# Designing an antibody Fv against a Clostridium Se/S carrier protein-like domain

The target is a putative Se/S carrier protein-like domain-containing protein from Clostridium.

Target sequence: MISVQYYIVTFINTHEAIKAESEAKKVDMKFNVIPTPTQISKSCGISLKVDEENMPKIYELIEADKIVYKNIYYKNENNEIEVIK

Starting antibody, numbered sequentially along each chain: VH: DVQLQESGPSLVKPSQTLSLTCSVTGDTDRIFLQSWIRKFPGNRLEYMGYVHYFGSLAYNPSLKSRISITRDTSKNQYYLDLNSVTTEDTATYYCANYGPRYWGQGTLVTVSA VL: DIVLTQSPATLSVTPGNSVSLSCRASQSISIFLHWYQQKSHESPRLLIKATDGLASGIPSRFSGSGSGTDFTLSINSVETEDFGMYFCQQSGSTPLTFGGGTKLEIK

A model of the two together, with the target as the first chain:
Amino acid sequence: MISVQYYIVTFINTHEAIKAESEAKKVDMKFNVIPTPTQISKSCGISLKVDEENMPKIYELIEADKIVYKNIYYKNENNEIEVIK
Amino acid sequence: DVQLQESGPSLVKPSQTLSLTCSVTGDTDRIFLQSWIRKFPGNRLEYMGYVHYFGSLAYNPSLKSRISITRDTSKNQYYLDLNSVTTEDTATYYCANYGPRYWGQGTLVTVSA
Amino acid sequence: DIVLTQSPATLSVTPGNSVSLSCRASQSISIFLHWYQQKSHESPRLLIKATDGLASGIPSRFSGSGSGTDFTLSINSVETEDFGMYFCQQSGSTPLTFGGGTKLEIK
């Protein structure tokens, strides 16, 4: 239910971030729009916060060319952020 | 492109553990998840589960007491263990990625005394 | 679990004719329905991703449509190489599930 662990999807620019938000809403997946964490550099200041159970939908939107992302990060239970893609 | 190859025994006795390895080569940058799927005689496909980058995983509830999917990221290898098999577990086992839908050749595993 | 019901179970067709294969989900899966072809002694091959996205290397005579609970794979002018099994698979909800398949055979 509540997870201290989650994924952060980042974007090169605002256009791609807004498109990603729109596509995620169209498929009725659970996510949050968040300020990009300060530990993450060279990315648009807007990111998507996504729970693990919803990440498969993100992967499918990427595969279908609906979303273009820069990186995917994982925030673990110790508040450490690690790039995974 | 990505190539997947299943390996392991083709014959397993009832009550033993079925253990398979999936070796992944090629352009793995497009690989988000790795999964195991099996096809029973009679053409029924069953999605067994998948493993995430950090070892987080989702199992088909029908298998959750018997299945283990693990990985070795340094070797790009993914492993399936299915415990306490019966003849009903006879099937062709495939590994596949989740993002682009690449599939291995499949390996037939027969469970027989 | 989401049940995918494929119909018909077997479809006999003369090459050159067009066919449609149906996949119906027990509850909405949005666009997250995929189509695979599997011929004897081969691995499944992805045809259509996310309802209507033609996969790389797949002939344009294949197309997909639908949304929510009702999905269709269409094959325009069936060729002899198209005979085999066709499966739908959903990724809208866990666990991921497959349909029971449609066998496409020569009439």

All structures and effects here are computed, not measured, and each outcome comes from comparing predicted interfaces.

## Light Phe32Leu

Q: What does light Phe32Leu, in CDR-L1, do to the starting design?

A: It is predicted to be harmless, with no clear gain. Leucine lies against target Val27, Lys57 and Glu60, just as phenylalanine does, so a smaller hydrophobic side chain seems adequate in this pose. The starting design remains the current lead.

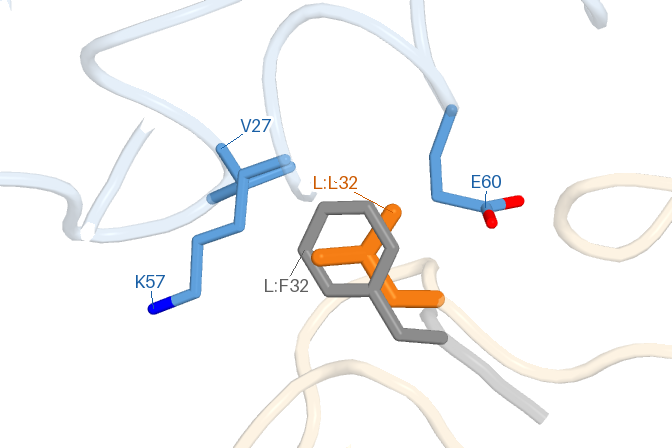
Light Phe32Leu beside target Val27, Lys57 and Glu60, with the old side chain gray, the new one orange and target residues blue. In every panel, a dashed line is a polar contact in that particular model; only those that persist from model to model count as bonds in the text.

## Heavy His52Leu + heavy Gly99Thr + light Ser30Lys

Q: How does the antibody respond to heavy His52Leu + heavy Gly99Thr + light Ser30Lys, spread over CDR-H2, CDR-H3 and CDR-L1?

A: Predicted affinity rises sharply. Heavy His52 hydrogen-bonds to target Tyr7 and Tyr59, whereas leucine rests on target Glu52 and Pro56. Heavy Thr99 reaches target Glu60, where glycine only grazes Glu63. Light Lys30 replaces a marginal serine contact with a salt bridge to target Asp28 and a hydrogen bond to the Val27 backbone.

The pose also shifts. Charge pairing and nonpolar contact with proline are both plausible benefits, but no one mutation can take the credit. All three enter the current lead.

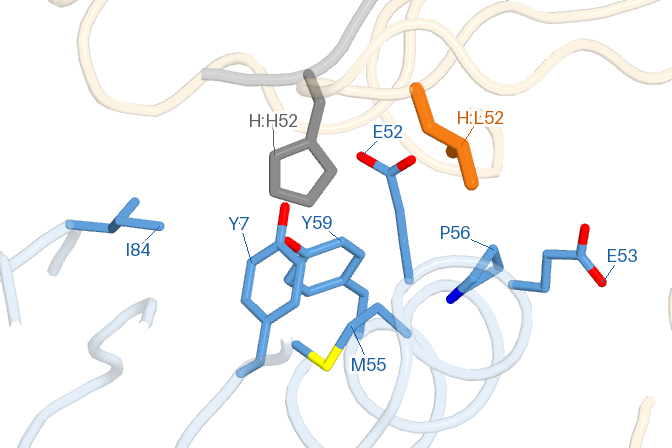
Heavy His52Leu among target Tyr7, Glu52, Pro56 and Tyr59.

## Heavy Leu33Ile

Q: What comes of heavy Leu33Ile in CDR-H1?

A: The swap is expected to hurt. Isoleucine keeps leucine's contact with target Pro56 and adds Tyr59. However, the backbone of heavy Phe54 loses its hydrogen bond to target Glu52, and light His34 packs less against target Glu60. Those losses may outweigh the local gain, and leucine stays.

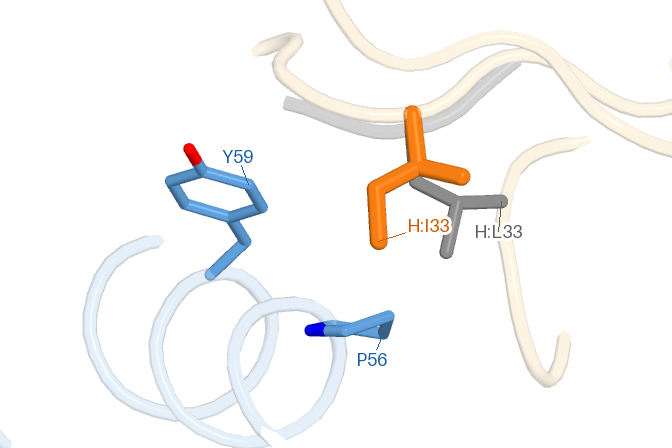
Heavy Leu33Ile near target Pro56 and Tyr59, with the old binder laid onto the new pose.

## Heavy Tyr53Trp + light Ser91Ala

Q: How does heavy Tyr53Trp + light Ser91Ala, in CDR-H2 and CDR-L3, compare with the current lead?

A: The pair is predicted to be harmful. Heavy Tyr53 only brushes target Glu52, while the larger tryptophan reaches target Ile84 and Lys85. Light Ala91 still touches target Glu60 but lacks serine's hydroxyl and its hydrogen bond. Leaving that carboxylate short of a partner may be the cost, though the two effects cannot be separated. Neither mutation is kept.

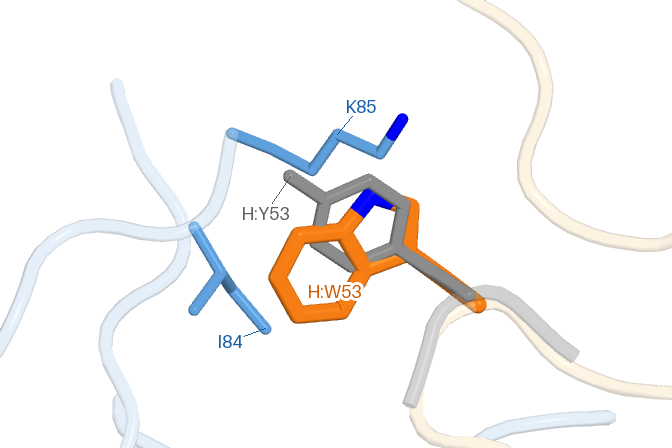
Heavy Tyr53Trp near target Ile84 and Lys85, with the old binder laid onto the new pose.

## Heavy Phe54Leu + light Phe32His

Q: What happens with heavy Phe54Leu + light Phe32His, which replace phenylalanines in CDR-H2 and CDR-L1?

A: Predicted affinity falls steeply. Heavy Leu54 keeps target Tyr7 and Tyr74 and picks up Ile84, but loses both the packing and the backbone hydrogen bond with Glu52. Light His32 keeps target Val27 and Lys57, adding contact with Asp28 and a hydrogen bond to the Val27 backbone. The lost hold on Glu52 could be responsible, as could a polar ring beside valine. Both mutations are dropped.

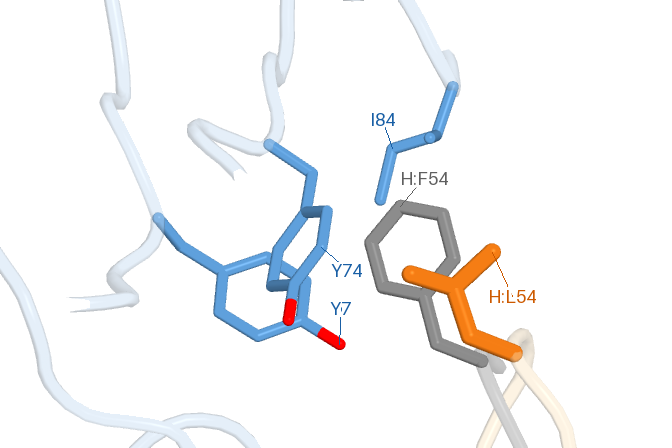
Heavy Phe54Leu near target Tyr7, Tyr74 and Ile84, with the old binder laid onto the new pose.

## Heavy Ile31Arg + heavy Phe54Arg

Q: What is the effect of heavy Ile31Arg + heavy Phe54Arg, in CDR-H1 and CDR-H2?

A: This variant is predicted to be helpful. Heavy position 31 has no stable target contact before or after. Heavy Arg54 preserves phenylalanine's contacts with target Tyr7, Glu52 and Tyr74, including the backbone hydrogen bond, and adds a salt bridge to Glu82.

Arginine's long stem and flat, charged tip seem suited to tyrosines flanked by acids, although its contribution is not isolated. Both mutations join the current lead.

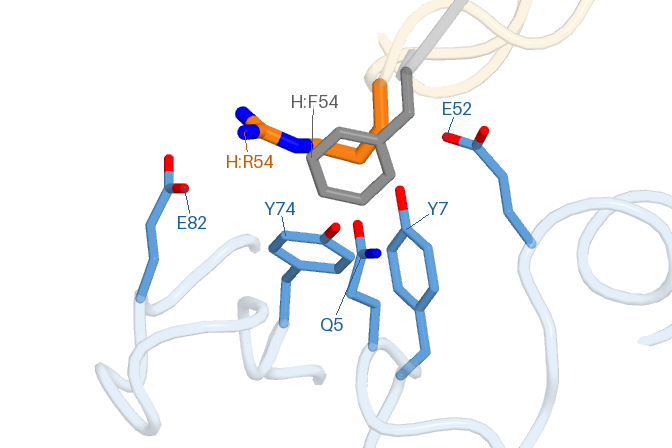
Heavy Phe54Arg among target Tyr7, Glu52, Tyr74 and Glu82.

## Heavy Leu33Ile with the arginines in place

Q: How does heavy Leu33Ile fare on this background?

A: Here, predicted affinity rises. Isoleucine again adds target Tyr59 to the Pro56 contact, and this time the hydrogen bond from heavy position 54 to target Glu52 survives. Heavy Arg30 gains a hydrogen bond to the target Val83 backbone, and heavy Tyr98 settles against target Pro56 and Glu60, while a few other contacts fade.

The value of this mutation evidently depends on its neighbors. It is carried into the current lead.

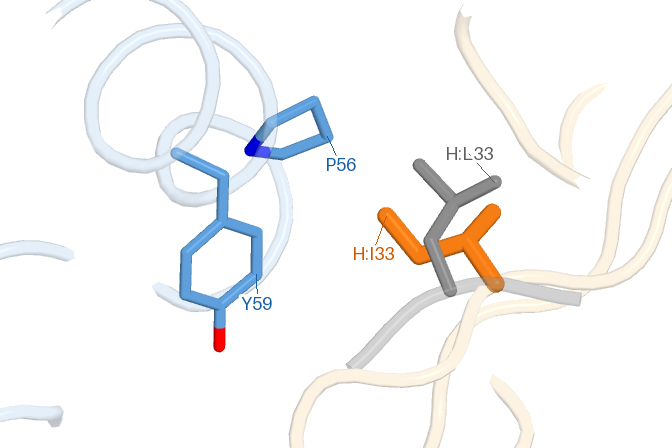
Heavy Leu33Ile beside target Pro56 and Tyr59.

## Heavy Arg31Glu + heavy Leu52Tyr + light Phe32Leu

Q: What follows from heavy Arg31Glu + heavy Leu52Tyr + light Phe32Leu?

A: Together they are expected to hurt. In the current lead, heavy Arg31 now lies against target Tyr59 and Lys85, close to the lysine's like charge. Glutamate removes that pairing and hydrogen-bonds to target Tyr7 and Tyr59. Heavy Tyr52 adds target Glu53 to leucine's contacts.

Light Leu32, however, misses target Glu60 and Leu61, which phenylalanine covers. Hydrogen bonds from light His34 to target Glu60 and light Gly92 to target Lys57 also vanish. A looser grip on this helix may explain the result, and all three are discarded.

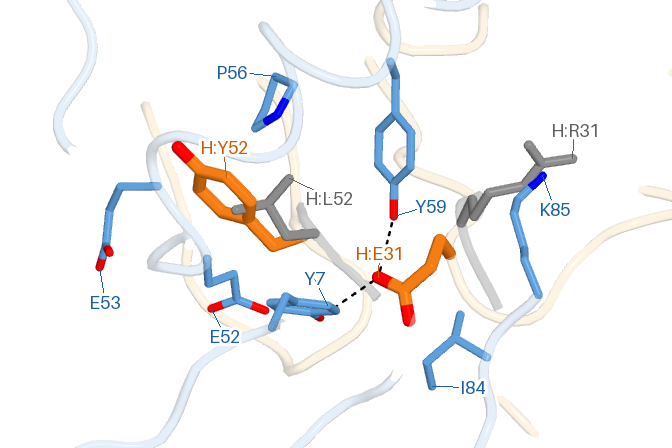
Heavy Arg31Glu and heavy Leu52Tyr among target Tyr7, Glu52, Glu53, Pro56, Tyr59 and Lys85.

## Heavy Arg31Met + heavy Arg54Trp + light Phe32Val

Q: Where does heavy Arg31Met + heavy Arg54Trp + light Phe32Val take the design?

A: The combination is predicted to be very harmful. Heavy Met31 leaves target Tyr59 and Lys85 and scarcely meets Glu63. Heavy Trp54 touches target Tyr7, Glu82 and Ile84, but cannot form a salt bridge and loses Glu52. Light Val32 only skims target Val27 and Lys57.

The pose shifts, breaking the salt bridges from heavy Asp29 to target Lys85 and heavy Arg30 to target Glu82. With so much disturbed, blame cannot be assigned, and the current lead stands.

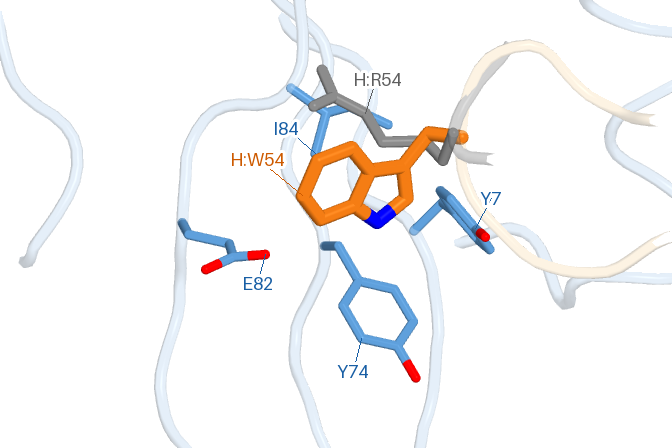
Heavy Arg54Trp near target Tyr7, Tyr74, Glu82 and Ile84, with the old binder laid onto the new pose.

## Heavy Phe32Glu

Q: Does heavy Phe32Glu, in CDR-H1, change the prediction?

A: Yes, predicted affinity falls. Neither side chain holds a lasting contact with the target, yet heavy Arg30 loses its hydrogen bond to the target Val83 backbone. Phenylalanine may support the loop's shape in a way glutamate cannot, and it is retained.

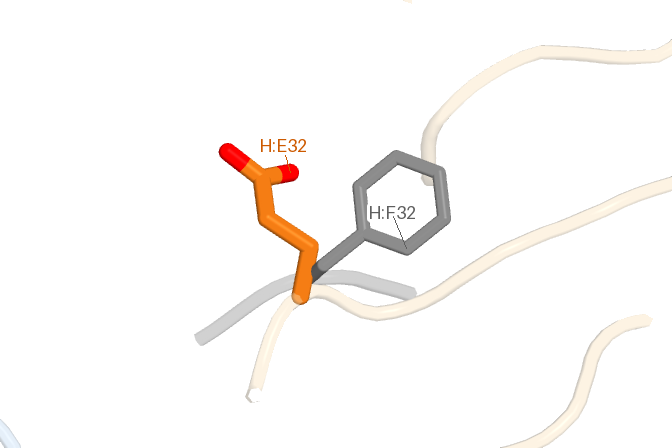
Heavy Phe32Glu, with no target residue close enough to draw.

## Heavy Arg101Lys

Q: What about heavy Arg101Lys in CDR-H3?

A: Predicted affinity is essentially unchanged. This arginine pairs with target Glu63 in the starting design, but in the current lead it has no consistent partner, and neither does lysine. The charge is conserved, and the mutation is not adopted.

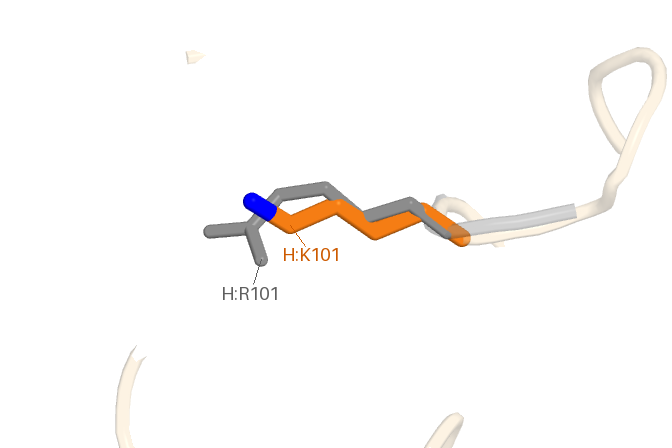
Heavy Arg101Lys, with no target residue near enough to show.

## Light Gly92Ser

Q: How does light Gly92Ser, in CDR-L3, play out?

A: It is predicted to be harmless. This position hydrogen-bonds to target Lys57 through its backbone, which serine does as well as glycine. With no clear benefit from the added side chain, glycine stays.

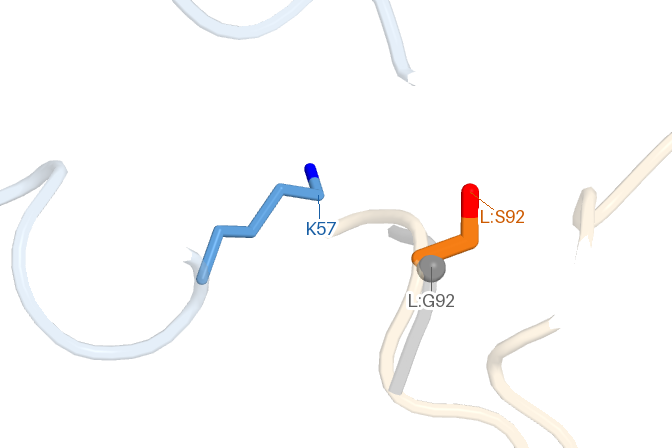
Light Gly92Ser beside target Lys57.

## Heavy Thr28Leu + heavy Thr99Pro + light Thr51Ile

Q: What does heavy Thr28Leu + heavy Thr99Pro + light Thr51Ile do across CDR-H1, CDR-H3 and CDR-L2?

A: The set is expected neither to help nor to hurt. Heavy 28 and light 51 make no regular target contact with either residue. Heavy Pro99 rests on target Glu60, where threonine now only grazes Glu63. Heavy Tyr98 gains a hydrogen bond to target Glu60 while heavy Arg54 loses its own to target Glu52, perhaps an even trade. The current lead is unchanged.

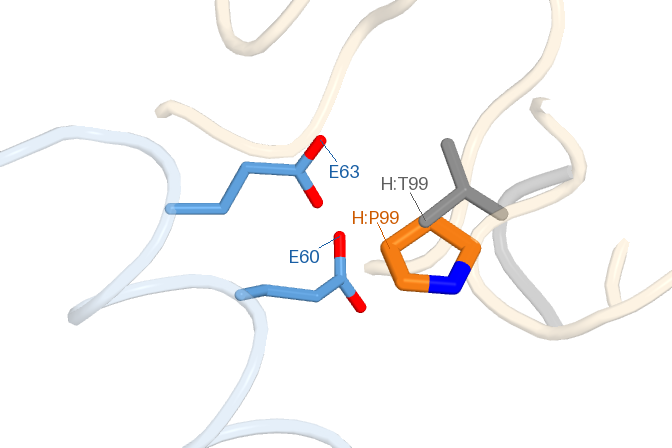
Heavy Thr99Pro near target Glu60 and Glu63.

## Heavy Arg31Lys

Q: What is the result of heavy Arg31Lys?

A: This mutation is predicted to be harmful. Lysine lies against target Tyr59 and Lys85 just as arginine does, so the contacts do not explain the difference. Arginine's flat guanidinium group might suit the tyrosine ring better, and it is kept.

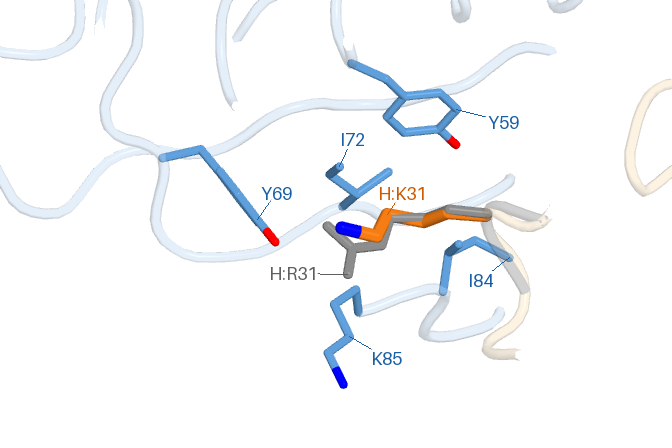
Heavy Arg31Lys with target Tyr59, Lys85 and their neighbors.

## Heavy Arg54Asn + light Ser91Asn

Q: How does heavy Arg54Asn + light Ser91Asn turn out?

A: Predicted affinity falls a long way. Heavy Asn54 hydrogen-bonds to target Tyr7, Glu52 and Tyr74, but gives up the Glu82 salt bridge and much of arginine's packing. Heavy Arg30 also lets go of target Glu82 and Val83. Light Asn91 preserves serine's hydrogen bond to target Glu60 while crowding closer.

The heavy-chain losses look the likelier cause, suggesting that new hydrogen bonds do not make up for them. Neither mutation is carried forward.

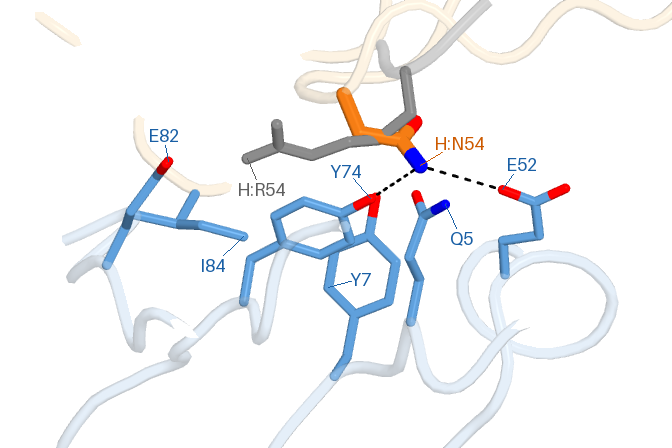
Heavy Arg54Asn among target Tyr7, Glu52, Tyr74 and Glu82.

## Heavy Asp29Asn

Q: What difference does heavy Asp29Asn make in CDR-H1?

A: It is expected to hurt badly. Aspartate forms a salt bridge with target Lys85, while asparagine, similar in size but neutral, hardly reaches it. This single mutation points to the negative charge as important, so aspartate remains.

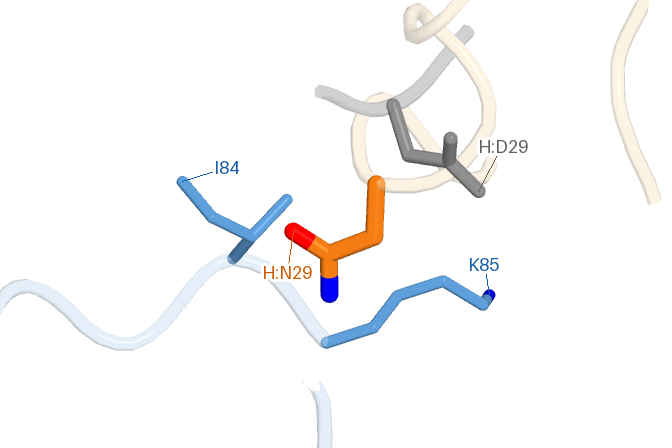
Heavy Asp29Asn near target Ile84 and Lys85.

## Light Phe32Tyr

Q: How does light Phe32Tyr affect the design?

A: Predicted affinity falls sharply. Tyrosine keeps target Val27, Lys57 and Glu60 but loses Leu61. Its hydroxyl gains no hydrogen bond to the target and may sit poorly between valine and leucine. Phenylalanine is retained.

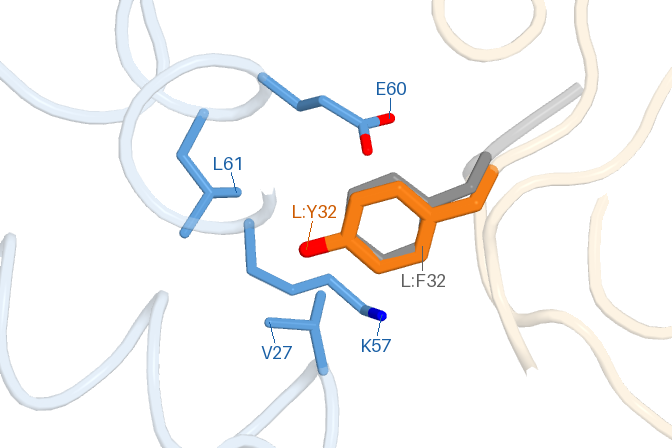
Light Phe32Tyr among target Val27, Lys57, Glu60 and Leu61.

## The final design

The best design overall carries heavy Ile31Arg + Leu33Ile + His52Leu + Phe54Arg + Gly99Thr and light Ser30Lys. Its predicted affinity is far above that of the start, and its interface is modelled with confidence.

Final sequence: VH: DVQLQESGPSLVKPSQTLSLTCSVTGDTDRRFIQSWIRKFPGNRLEYMGYVLYRGSLAYNPSLKSRISITRDTSKNQYYLDLNSVTTEDTATYYCANYTPRYWGQGTLVTVSA VL: DIVLTQSPATLSVTPGNSVSLSCRASQSIKIFLHWYQQKSHESPRLLIKATDGLASGIPSRFSGSGSGTDFTLSINSVETEDFGMYFCQQSGSTPLTFGGGTKLEIK

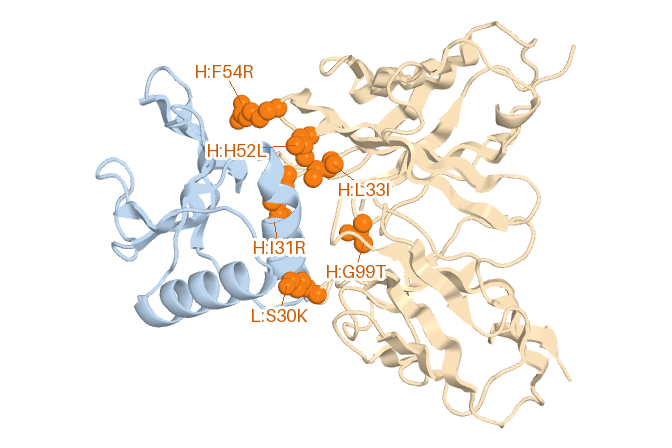
The whole final complex, with the target pale blue, the binder pale orange and side chains that differ from the start as orange spheres.

## What this target wants from a binder

The predictions favor complementary charges around the target's C-terminal strand: aspartate at heavy 29 for target Lys85, and arginines at heavy 30 and 54 for target Glu82. Heavy Arg54 also covers target Tyr7 and Tyr74. At heavy 31, arginine is preferred to lysine beside target Tyr59.

Along the target helix containing Pro56, they favor hydrophobic packing from heavy Ile33, Leu52 and Tyr98, with isoleucine's advantage depending on the background. Light His34 and Ser91 supply hydrogen bonds to target Glu60. Light Phe32 covers target Val27 and Leu61, and light Lys30 pairs with target Asp28.

The clearest changes to avoid, by these predictions, are neutralizing heavy Asp29, adding a hydroxyl to light Phe32 and putting glutamate at heavy 32. Every variant that replaces heavy Arg54 also fares much worse, though each carries other mutations. Heavy 28, 99 and 101 and light 51 and 92 appear tolerant of the substitutions tried.